# Interface mutations in a nanobody designed against a Muscinae protein

The target is a single domain-containing protein from flies of the subfamily Muscinae; the sequence shown may be only one domain of it.

Target sequence: MFHKQYIVAILLLALLAPTIKARDFQSYGHKKHPTLDDHCYFKDHNLTIKVNETIFPTNIEDYCYKMFCRRFEDDYVIDVSFCPGATLVCGKRDYSKPFPECCGICE

Starting nanobody (VHH): QVQLVETGGGLVQPGGSLRLSCTASGFDFSLRIMNWVRQAPGKGLEWLSGIDGVFYVAYYADSVKGRFTISRDNAKNTLYLQMNSLQPDDTAVYFCARLNTSVDPDGKDYWGQGTQVTVSS

Predicted structure:
Amino acid sequence: MFHKQYIVAILLLALLAPTIKARDFQSYGHKKHPTLDDHCYFKDHNLTIKVNETIFPTNIEDYCYKMFCRRFEDDYVIDVSFCPGATLVCGKRDYSKPFPECCGICE
Amino acid sequence: QVQLVETGGGLVQPGGSLRLSCTASGFDFSLRIMNWVRQAPGKGLEWLSGIDGVFYVAYYADSVKGRFTISRDNAKNTLYLQMNSLQPDDTAVYFCARLNTSVDPDGKDYWGQGTQVTVSS
């Protein structure tokens, strides 16, 4: 009995691991804030993010992202999570909401 | 006034390639998601690809993934579609579009006039 339960749990974890999909994700270097220490800066919308902090910008059309500022060696990096590609076409986005709620849902 | 102008369509043989261009004006191109959509003869509109302006993340319909590549040059306000391995089923009018993705009911779609692509022996 215990052997079968462990095997099922291991198999479920193995099945879940292949089906757990990371959100679309990319990292962008050279994002040091021009005047503030320990901050990233994203110029396109004048976004300032403290190192080791995450922001979820709202009320910007076409802008539904999770953005995280970190250091890497002497550089400042912003990690950006994106909505799944399918939601671009079939889902309506609500830019008043933070990521991931702004992404919309495909039916 | 939003204007989108497509160029680069034409006649190609099966297996051939074309590069479409779309020049944009009248809005901040660099901040907008841009799209390619096609309409084959007697068919509805088919979304092909989209690309965000800020992070250049590209998205593709399964029907063209691996064969088509969307790109943009924000300095030139220009959107591109590189089409490879073209087949007769790719024959269509190809539109550059800024599509409303929002739940906002007042959002608008903006379209170019389209460019004809014909894939034929």
């Amino acid at each position: 009995m215990f052997h079968k339960q462990y095997i099922v749990a291991i198999l479920l974890l193995a099945l879940l691991a292949p089906t757990i999909k990371a959100r679309d994700f990319q990292s962008y270097g050279h994002k040091k804030h021009p005047t503030l220490d320990d901050h990233c800066y994203f110029k396109d919308h004048n976004l300032t993010i403290k190192v080791n902090e995450t922001i979820f910008p709202t009320n910007i059309e076409d802008y539904c992202y999770k953005m995280f500022c970190r250091r890497f060696e002497d550089d400042y990096v912003i990690d950006v999570s994106f909505c799944p590609g399918a939601t671009l076409v079939c889902g309506k986005r609500d830019y008043s909401k933070p990521f991931p709620e702004c992404c919309g849902i495909c039916e | 006034q939003v204007q989108l102008v497509e160029t680069g369509g034409g006649l190609v043989q099966p297996g051939g390639s074309l590069r479409l261009s779309c020049t944009a004006s009248g809005f901040d191109f660099s901040l907008r998601i841009m799209n390619w959509v096609r309409q084959a003869p007697g068919k509805g509109l088919e979304w092909l690809s989209g690309i965000d302006g800020v992070f250049y993340v590209a998205y593709y319909a399964d029907s063209v993934k691996g064969r088509f590549t969307i790109s943009r040059d924000n300095a030139k306000n220009t959107l591109y579609l590189q089409m490879n391995s073209l087949q007769p089923d790719d024959t269509a009018v190809y539109f550059c579009a800024r599509l409303n993705t929002s739940v906002d009911p007042d959002g608008k779609d903006y379209w170019g006039q389209g460019t004809q692509v014909t894939v034929s022996s």

Residues are numbered sequentially along each chain, not by an antibody scheme. The target site combines a largely aromatic patch (Tyr28, Phe42, Tyr63, Tyr65, Val80, Phe82), acidic loop residues (Asp44, Glu61, Asp62) and a stretch from Pro84 to Tyr95. The nanobody's CDR2 covers the aromatic patch, CDR1 meets target Glu61 and Asp62, and CDR3 runs alongside target Arg93.

All structures and outcomes here are computed predictions, not measurements, and real binding may differ. Each mutant is compared with its parent, the best design up to that point.

## 1. I33F/V103E

I33F/V103E ranks far lower than the starting design. In the parent, binder Ile33 rests against target Asp62 and Leu88, and binder Val103 against target Lys92, Arg93 and Asp94. The mutant cannot be placed reliably. Crowding by phenylalanine or repulsion between glutamate and target Asp94 could be responsible.

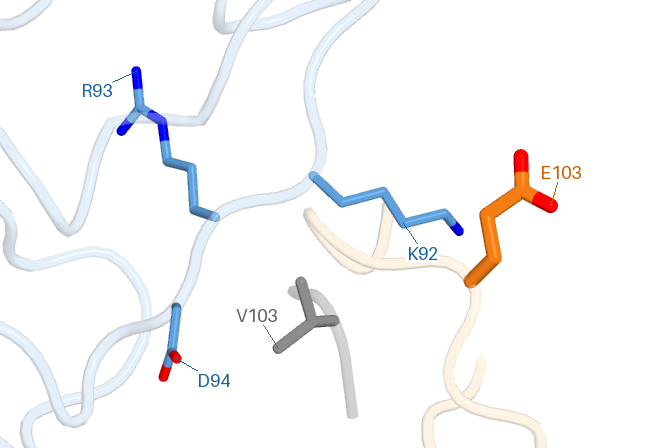
V103E overlaid on the parent's pose, with the old side chain in gray, the new one in orange, and target Lys92, Arg93 and Asp94 in blue. Throughout, dashed lines are the polar contacts of just the one model drawn; some don't hold up in repeat predictions, and the text doesn't count them.

## 2. S30G/T101N

S30G/T101N is predicted to strengthen binding and becomes the parent. Binder position 30 makes no steady contact before or after. Binder Asn101 retains threonine's hydrogen bonds to target Tyr95 and the Arg93 backbone, loses the one to target Asp62 and now touches target Leu88. Binder Ser102 also gains contact with target Arg93. A closer CDR3 fit is plausible, although the glycine may contribute indirectly.

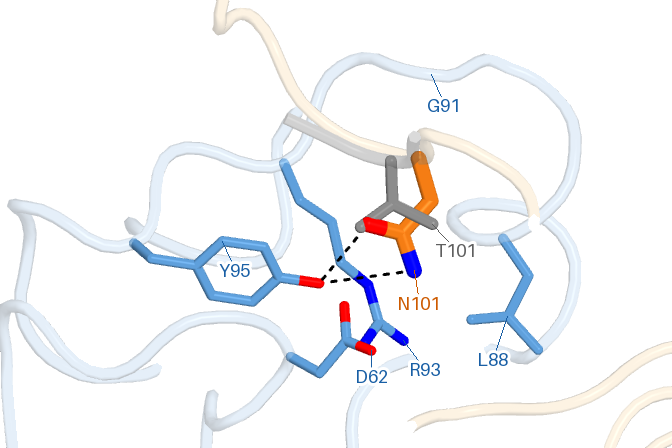
T101N with target Asp62, Leu88, Arg93 and Tyr95.

## 3. L31F/F55Y

Predicted binding is much weaker for L31F/F55Y. Binder Leu31 originally touches target His45, while binder Phe55 sits in the aromatic patch. No dependable pose emerges for the mutant. Burying a tyrosine hydroxyl without a partner may be costly, but the larger residue at position 31 could also interfere.

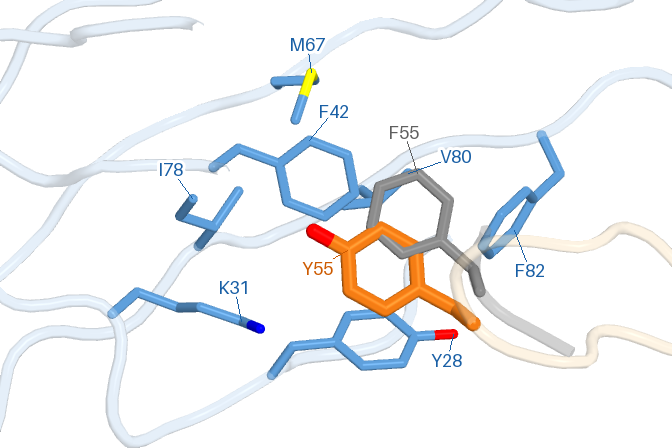
F55Y overlaid on the parent's pose, with target Tyr28, Phe42, Met67, Val80 and Phe82.

## 4. Y59R/N101D

By the model, Y59R/N101D is far less likely to bind. In the parent, binder Tyr59 lies against target Gly85 and Leu88, and binder Asn101 touches the same leucine. Both mutations introduce charge near this nonpolar side chain, a possible penalty that the mutant's uncertain pose cannot confirm.

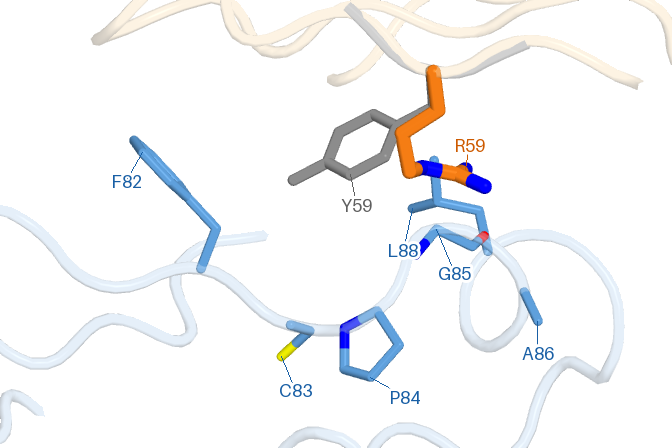
Y59R overlaid on the parent's pose, with target Phe82, Pro84, Gly85 and Leu88.

## 5. R32K/S102L

R32K/S102L is predicted to destabilize the complex severely, leaving no well-defined pose. Binder Arg32 forms salt bridges with target Glu61 and Asp62 in the parent, and binder Ser102 fits against target Arg93 and Tyr95. Lysine keeps the charge but lacks arginine's broad guanidinium group, and leucine needs more room than serine. Either could matter.

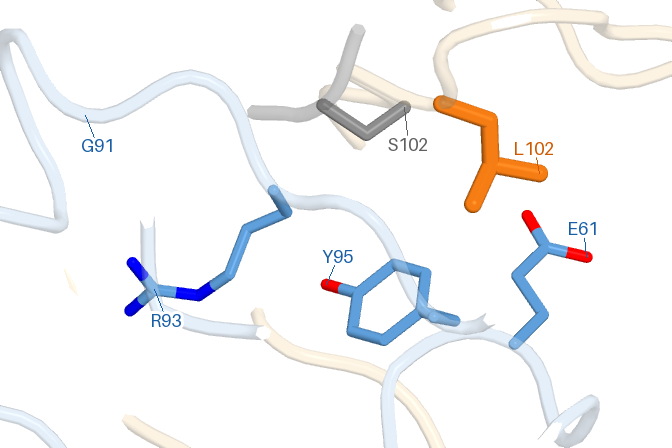
S102L with target Glu61, Gly91, Arg93 and Tyr95.

## 6. S102I

S102I alone ranks far lower than the parent. This single mutation is enough to make the nanobody's placement uncertain. The space beside target Arg93 and Tyr95 appears to suit a small polar residue better than a bulky hydrophobic one, consistent with mutant 5.

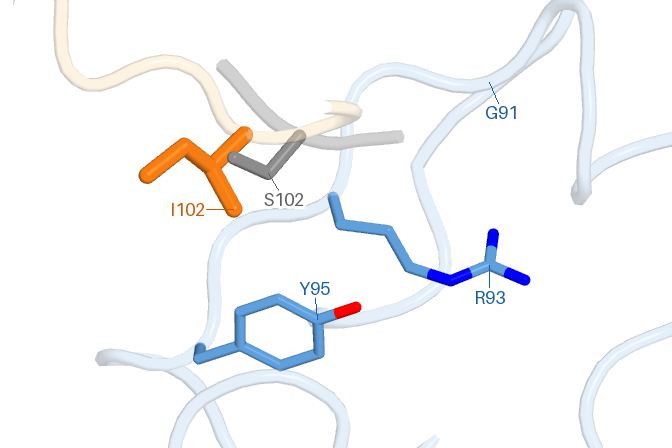
S102I with target Gly91, Arg93 and Tyr95.

## 7. R32Y/Y59L

R32Y/Y59L is predicted to weaken binding greatly. Tyrosine cannot reproduce the salt bridges from binder Arg32 to target Glu61 and Asp62, and leucine offers no flat ring to target Gly85 and Leu88. With no trustworthy pose, both explanations remain tentative.

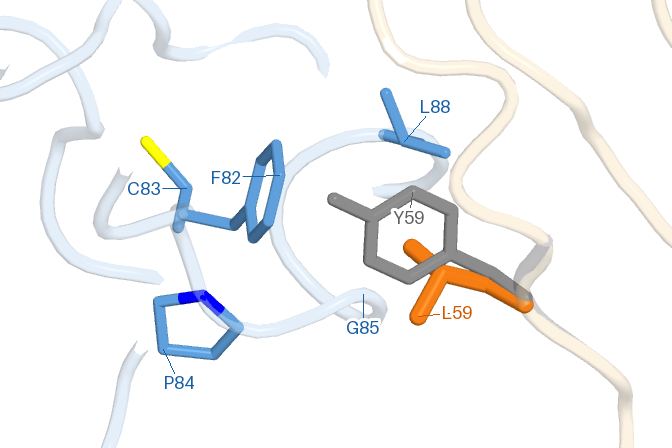
Y59L overlaid on the parent's pose, with target Phe82, Pro84, Gly85 and Leu88.

## 8. F55I

With F55I, predicted binding is weaker. Binder Ile55 keeps the backbone hydrogen bond to target Tyr28 and much of the packing, but no longer reaches target Tyr63 or Phe82. Elsewhere, binder Asn101 loses its hydrogen bond to target Tyr95, while binder Trp47 gains contact with target Leu88. The smaller side chain seems to fill the aromatic patch less completely.

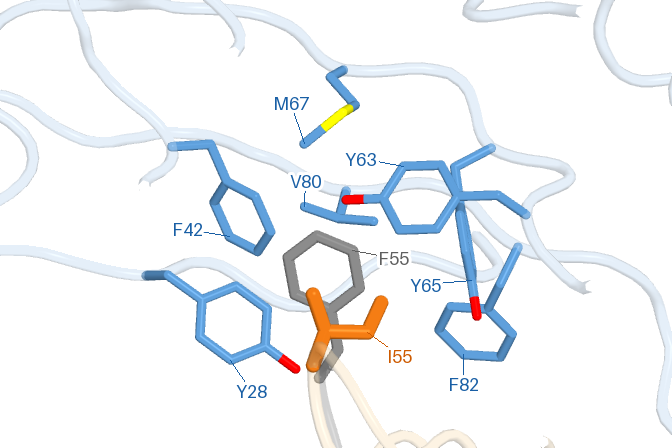
F55I with target Tyr28, Phe42, Tyr63, Tyr65, Val80 and Phe82.

## 9. R32W/V57I

The R32W/V57I mutant ranks far lower, and its binding mode is unresolved. Tryptophan removes the positive charge facing target Glu61 and Asp62, whereas isoleucine adds only a methylene beside target Phe82. Losing binder Arg32 is the likelier cause on chemical grounds, although it is not isolated here.

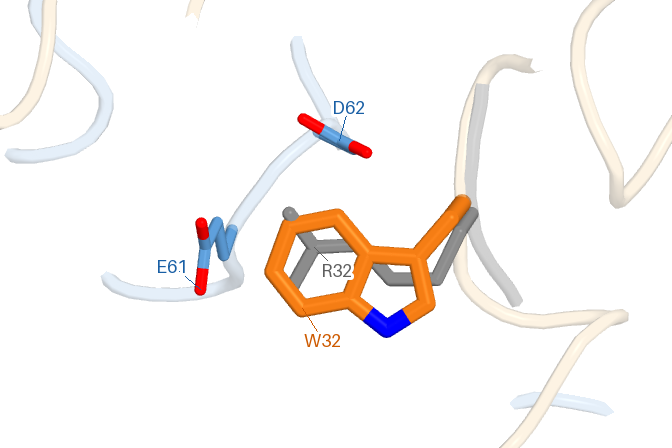
R32W overlaid on the parent's pose, with target Glu61 and Asp62.

## 10. I33P/N101D

I33P/N101D is much less likely to bind, according to the model, which finds no convincing pose. Binder Ile33 makes a backbone hydrogen bond to target Asp62, and proline has no amide hydrogen to donate. Aspartate at binder position 101 would also bring negative charge near that same acidic residue.

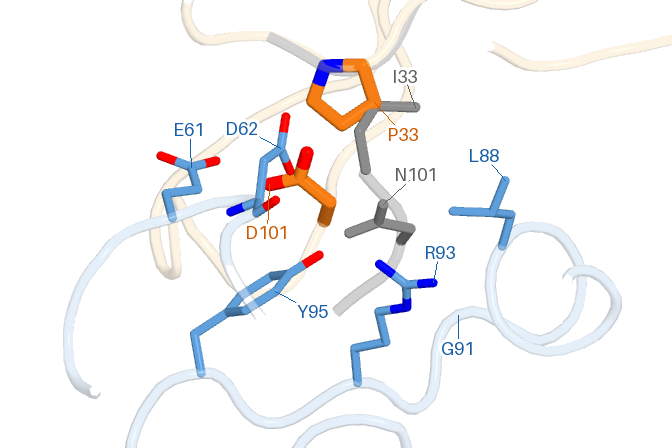
I33P/N101D overlaid on the parent's pose, with target Glu61, Asp62, Leu88, Arg93 and Tyr95.

## 11. F55L/V57W

For F55L/V57W, predicted binding is far weaker and the interface is poorly defined. Leucine removes the binder's ring from the aromatic patch, while tryptophan replaces a compact valine against target Phe82. One position may be underfilled and the other crowded.

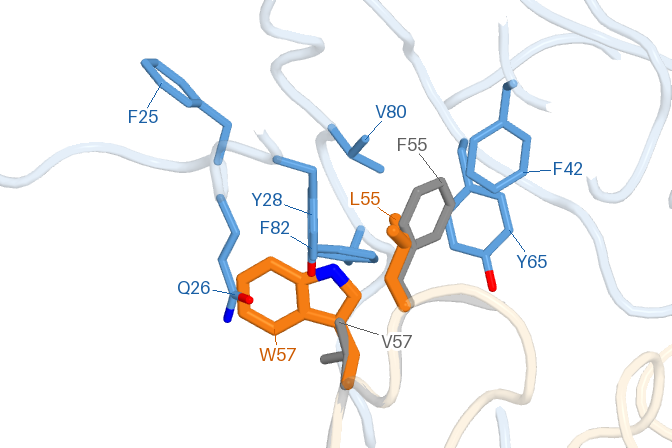
F55L/V57W overlaid on the parent's pose, with target Tyr28, Phe42, Tyr65, Val80 and Phe82.

## 12. V57I/V103R

V57I/V103R is predicted to stabilize the complex, and both mutations are carried forward. Binder Ile57 still touches target Phe82, which supports attributing the decline of mutant 9 to R32W. Binder Arg103 keeps the backbone hydrogen bond with target Arg93 and adds one with target Gly91. Its packing narrows to target Asp94, whose charge it may complement.

Binder Asn101 also gains a hydrogen bond to target Asp62, and target Phe82 exchanges contact with binder Phe55 for binder Tyr59. Neither mutation can be credited alone.

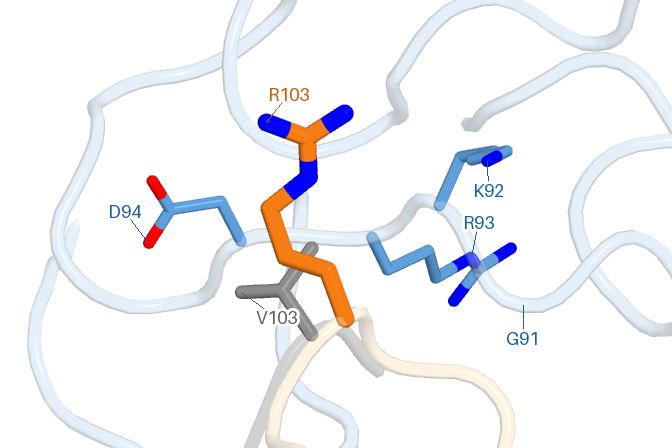
V103R with target Gly91, Lys92, Arg93 and Asp94.

## 13. F55V/S102D

F55V/S102D ranks far lower than the new parent and cannot be positioned with confidence. Valine is probably too short to span the aromatic patch as binder Phe55 does. Aspartate adds size and charge beside target Arg93 and Tyr95; any attraction to the arginine does not rescue the pair.

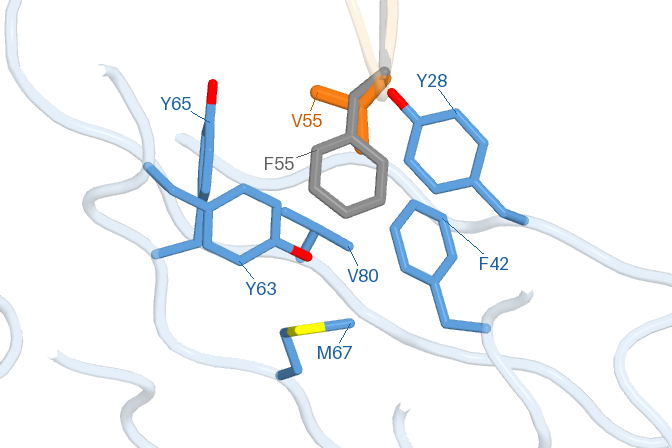
F55V overlaid on the parent's pose, with target Tyr28, Phe42, Tyr63, Tyr65 and Val80.

## 14. L31V/F55Y

L31V/F55Y is predicted to weaken binding sharply, and no reliable complex results. The binder residue facing target His45 shrinks here and grows in mutant 3, with the same outcome. This casts suspicion on the shared tyrosine, although position 31 may itself require leucine.

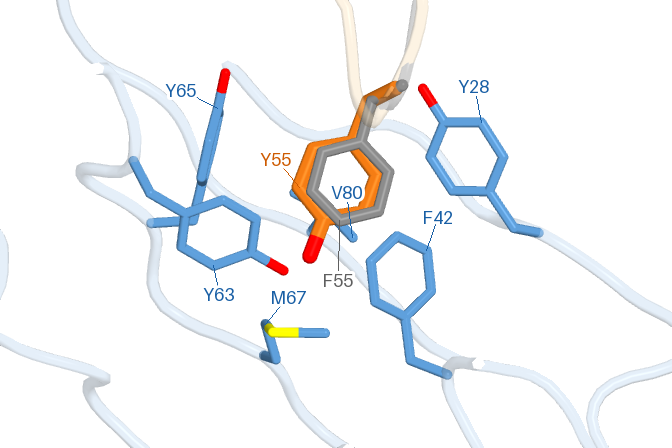
F55Y overlaid on the parent's pose, with target Tyr28, Phe42, Tyr63, Tyr65, Met67 and Val80.

## 15. R32K/Y59I

The model finds R32K/Y59I far less likely to bind. Binder Lys32 keeps a salt bridge to target Glu61 but loses both the packing against it and the bridge to target Asp62. Binder Ile59 still touches target Gly85 and Leu88, but not Phe82. Each replacement thus preserves only part of the original interactions, which may explain the drop.

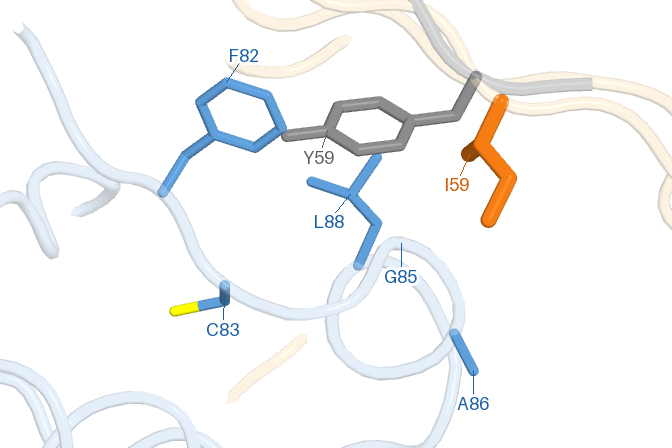
Y59I with target Phe82, Gly85 and Leu88.

## 16. G50W

G50W is predicted to destabilize the complex. Binder Gly50 only grazes target Leu88, whereas tryptophan presses against target Leu88 and Arg93. The added contacts do not explain the decline; the large ring may introduce strain.

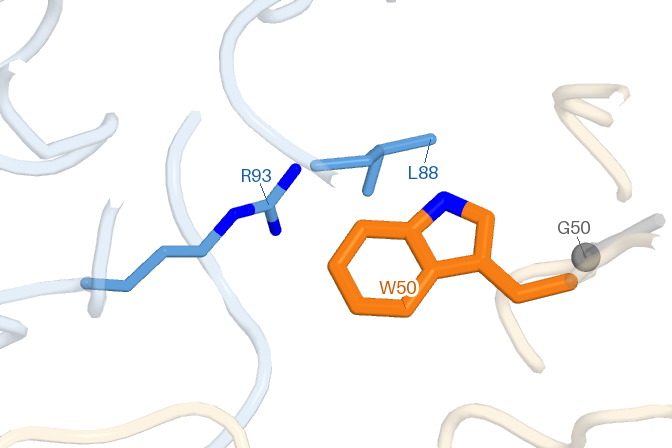
G50W with target Leu88 and Arg93.

## 17. V54I

V54I ranks lower than the parent. Valine and isoleucine both touch target Phe42, Asp44 and Tyr63, so the contacts offer no clear reason. Extra hydrocarbon may be unwelcome beside the carboxylate of target Asp44.

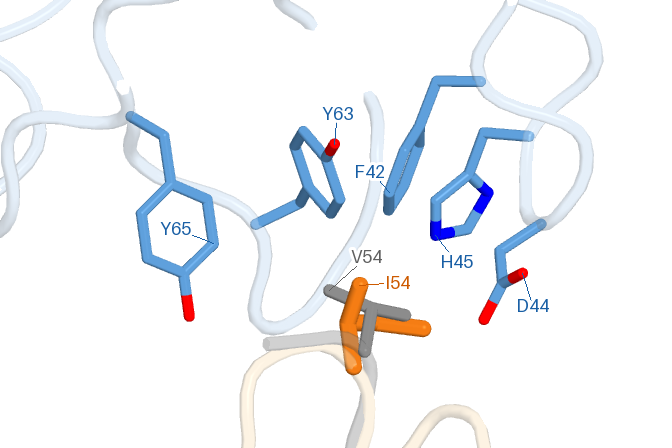
V54I with target Phe42, Asp44 and Tyr63.

## 18. F55Y/S102R

Predicted binding of F55Y/S102R is much weaker, and its pose is uncertain. A hydroxyl again enters the aromatic patch, while a long side chain replaces binder Ser102 beside target Arg93, risking crowding and charge repulsion. Either mutation could account for the result.

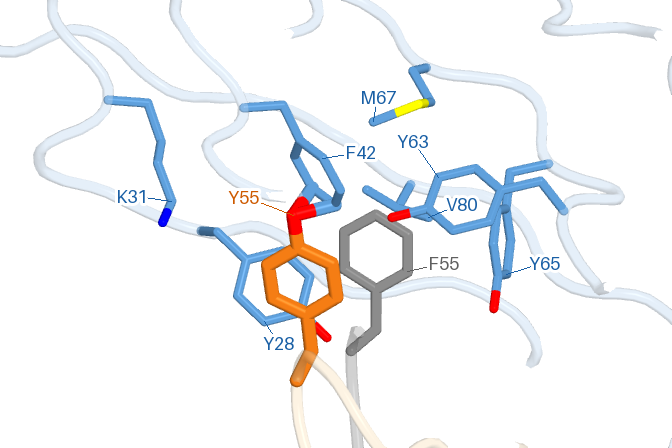
F55Y with target Tyr28, Lys31, Phe42, Tyr63, Tyr65 and Val80.

## 19. V54S

V54S is predicted to strengthen binding and is retained. Binder Ser54 stays against target Phe42 and Tyr63 and forms new hydrogen bonds to target Asp44 and Tyr63. Together with V54I, this suggests that the polar edge of the aromatic patch prefers a small hydrogen-bonding residue to more hydrophobic bulk.

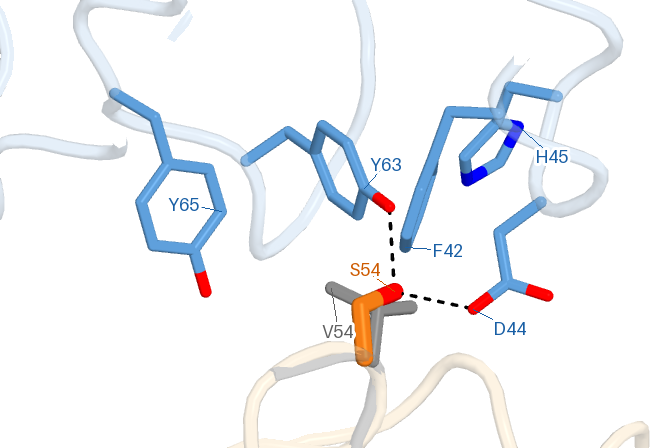
V54S with target Phe42, Asp44 and Tyr63.

## Final design and target preferences

The best design carries S30G/V54S/V57I/T101N/V103R. It ranks far higher than the starting nanobody, and its interface is predicted with confidence.

Final sequence: QVQLVETGGGLVQPGGSLRLSCTASGFDFGLRIMNWVRQAPGKGLEWLSGIDGSFYIAYYADSVKGRFTISRDNAKNTLYLQMNSLQPDDTAVYFCARLNNSRDPDGKDYWGQGTQVTVSS

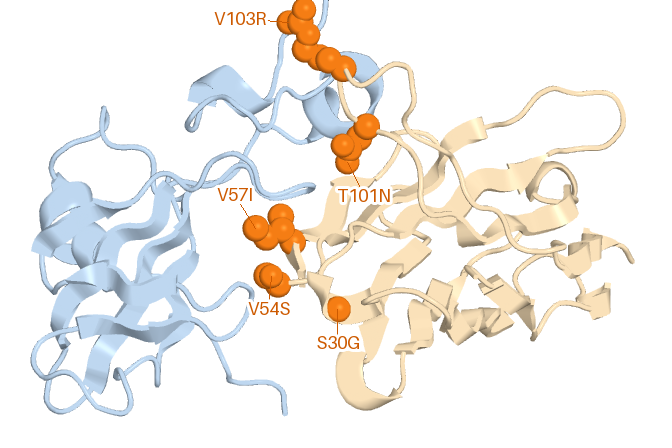
The final complex, with the target in pale blue, the nanobody in pale orange and side chains that differ from the start as orange spheres.

In the binder's CDR2, the predictions favor Phe55 in the target's aromatic patch, flanked by a small polar Ser54 toward target Asp44 and a moderately sized aliphatic Ile57 on target Phe82. They also favor keeping binder Tyr59 against target Gly85 and Leu88, binder Arg32 opposite the acidic loop at target Glu61, and binder Ile33 with its backbone bond to target Asp62. In CDR3, the preferred combination is a neutral hydrogen-bonding Asn101, a small Ser102 and a positive Arg103, with the loop's backbone paired to target Arg93.

The predictions disfavor a smaller aliphatic residue at binder position 55 and added hydrophobic bulk at 50, 54 or 102, each seen in a single mutant. Double mutants argue less directly against tyrosine at 55, replacing Arg32, Ile33 or Tyr59, and acidic residues at binder positions 101 to 103.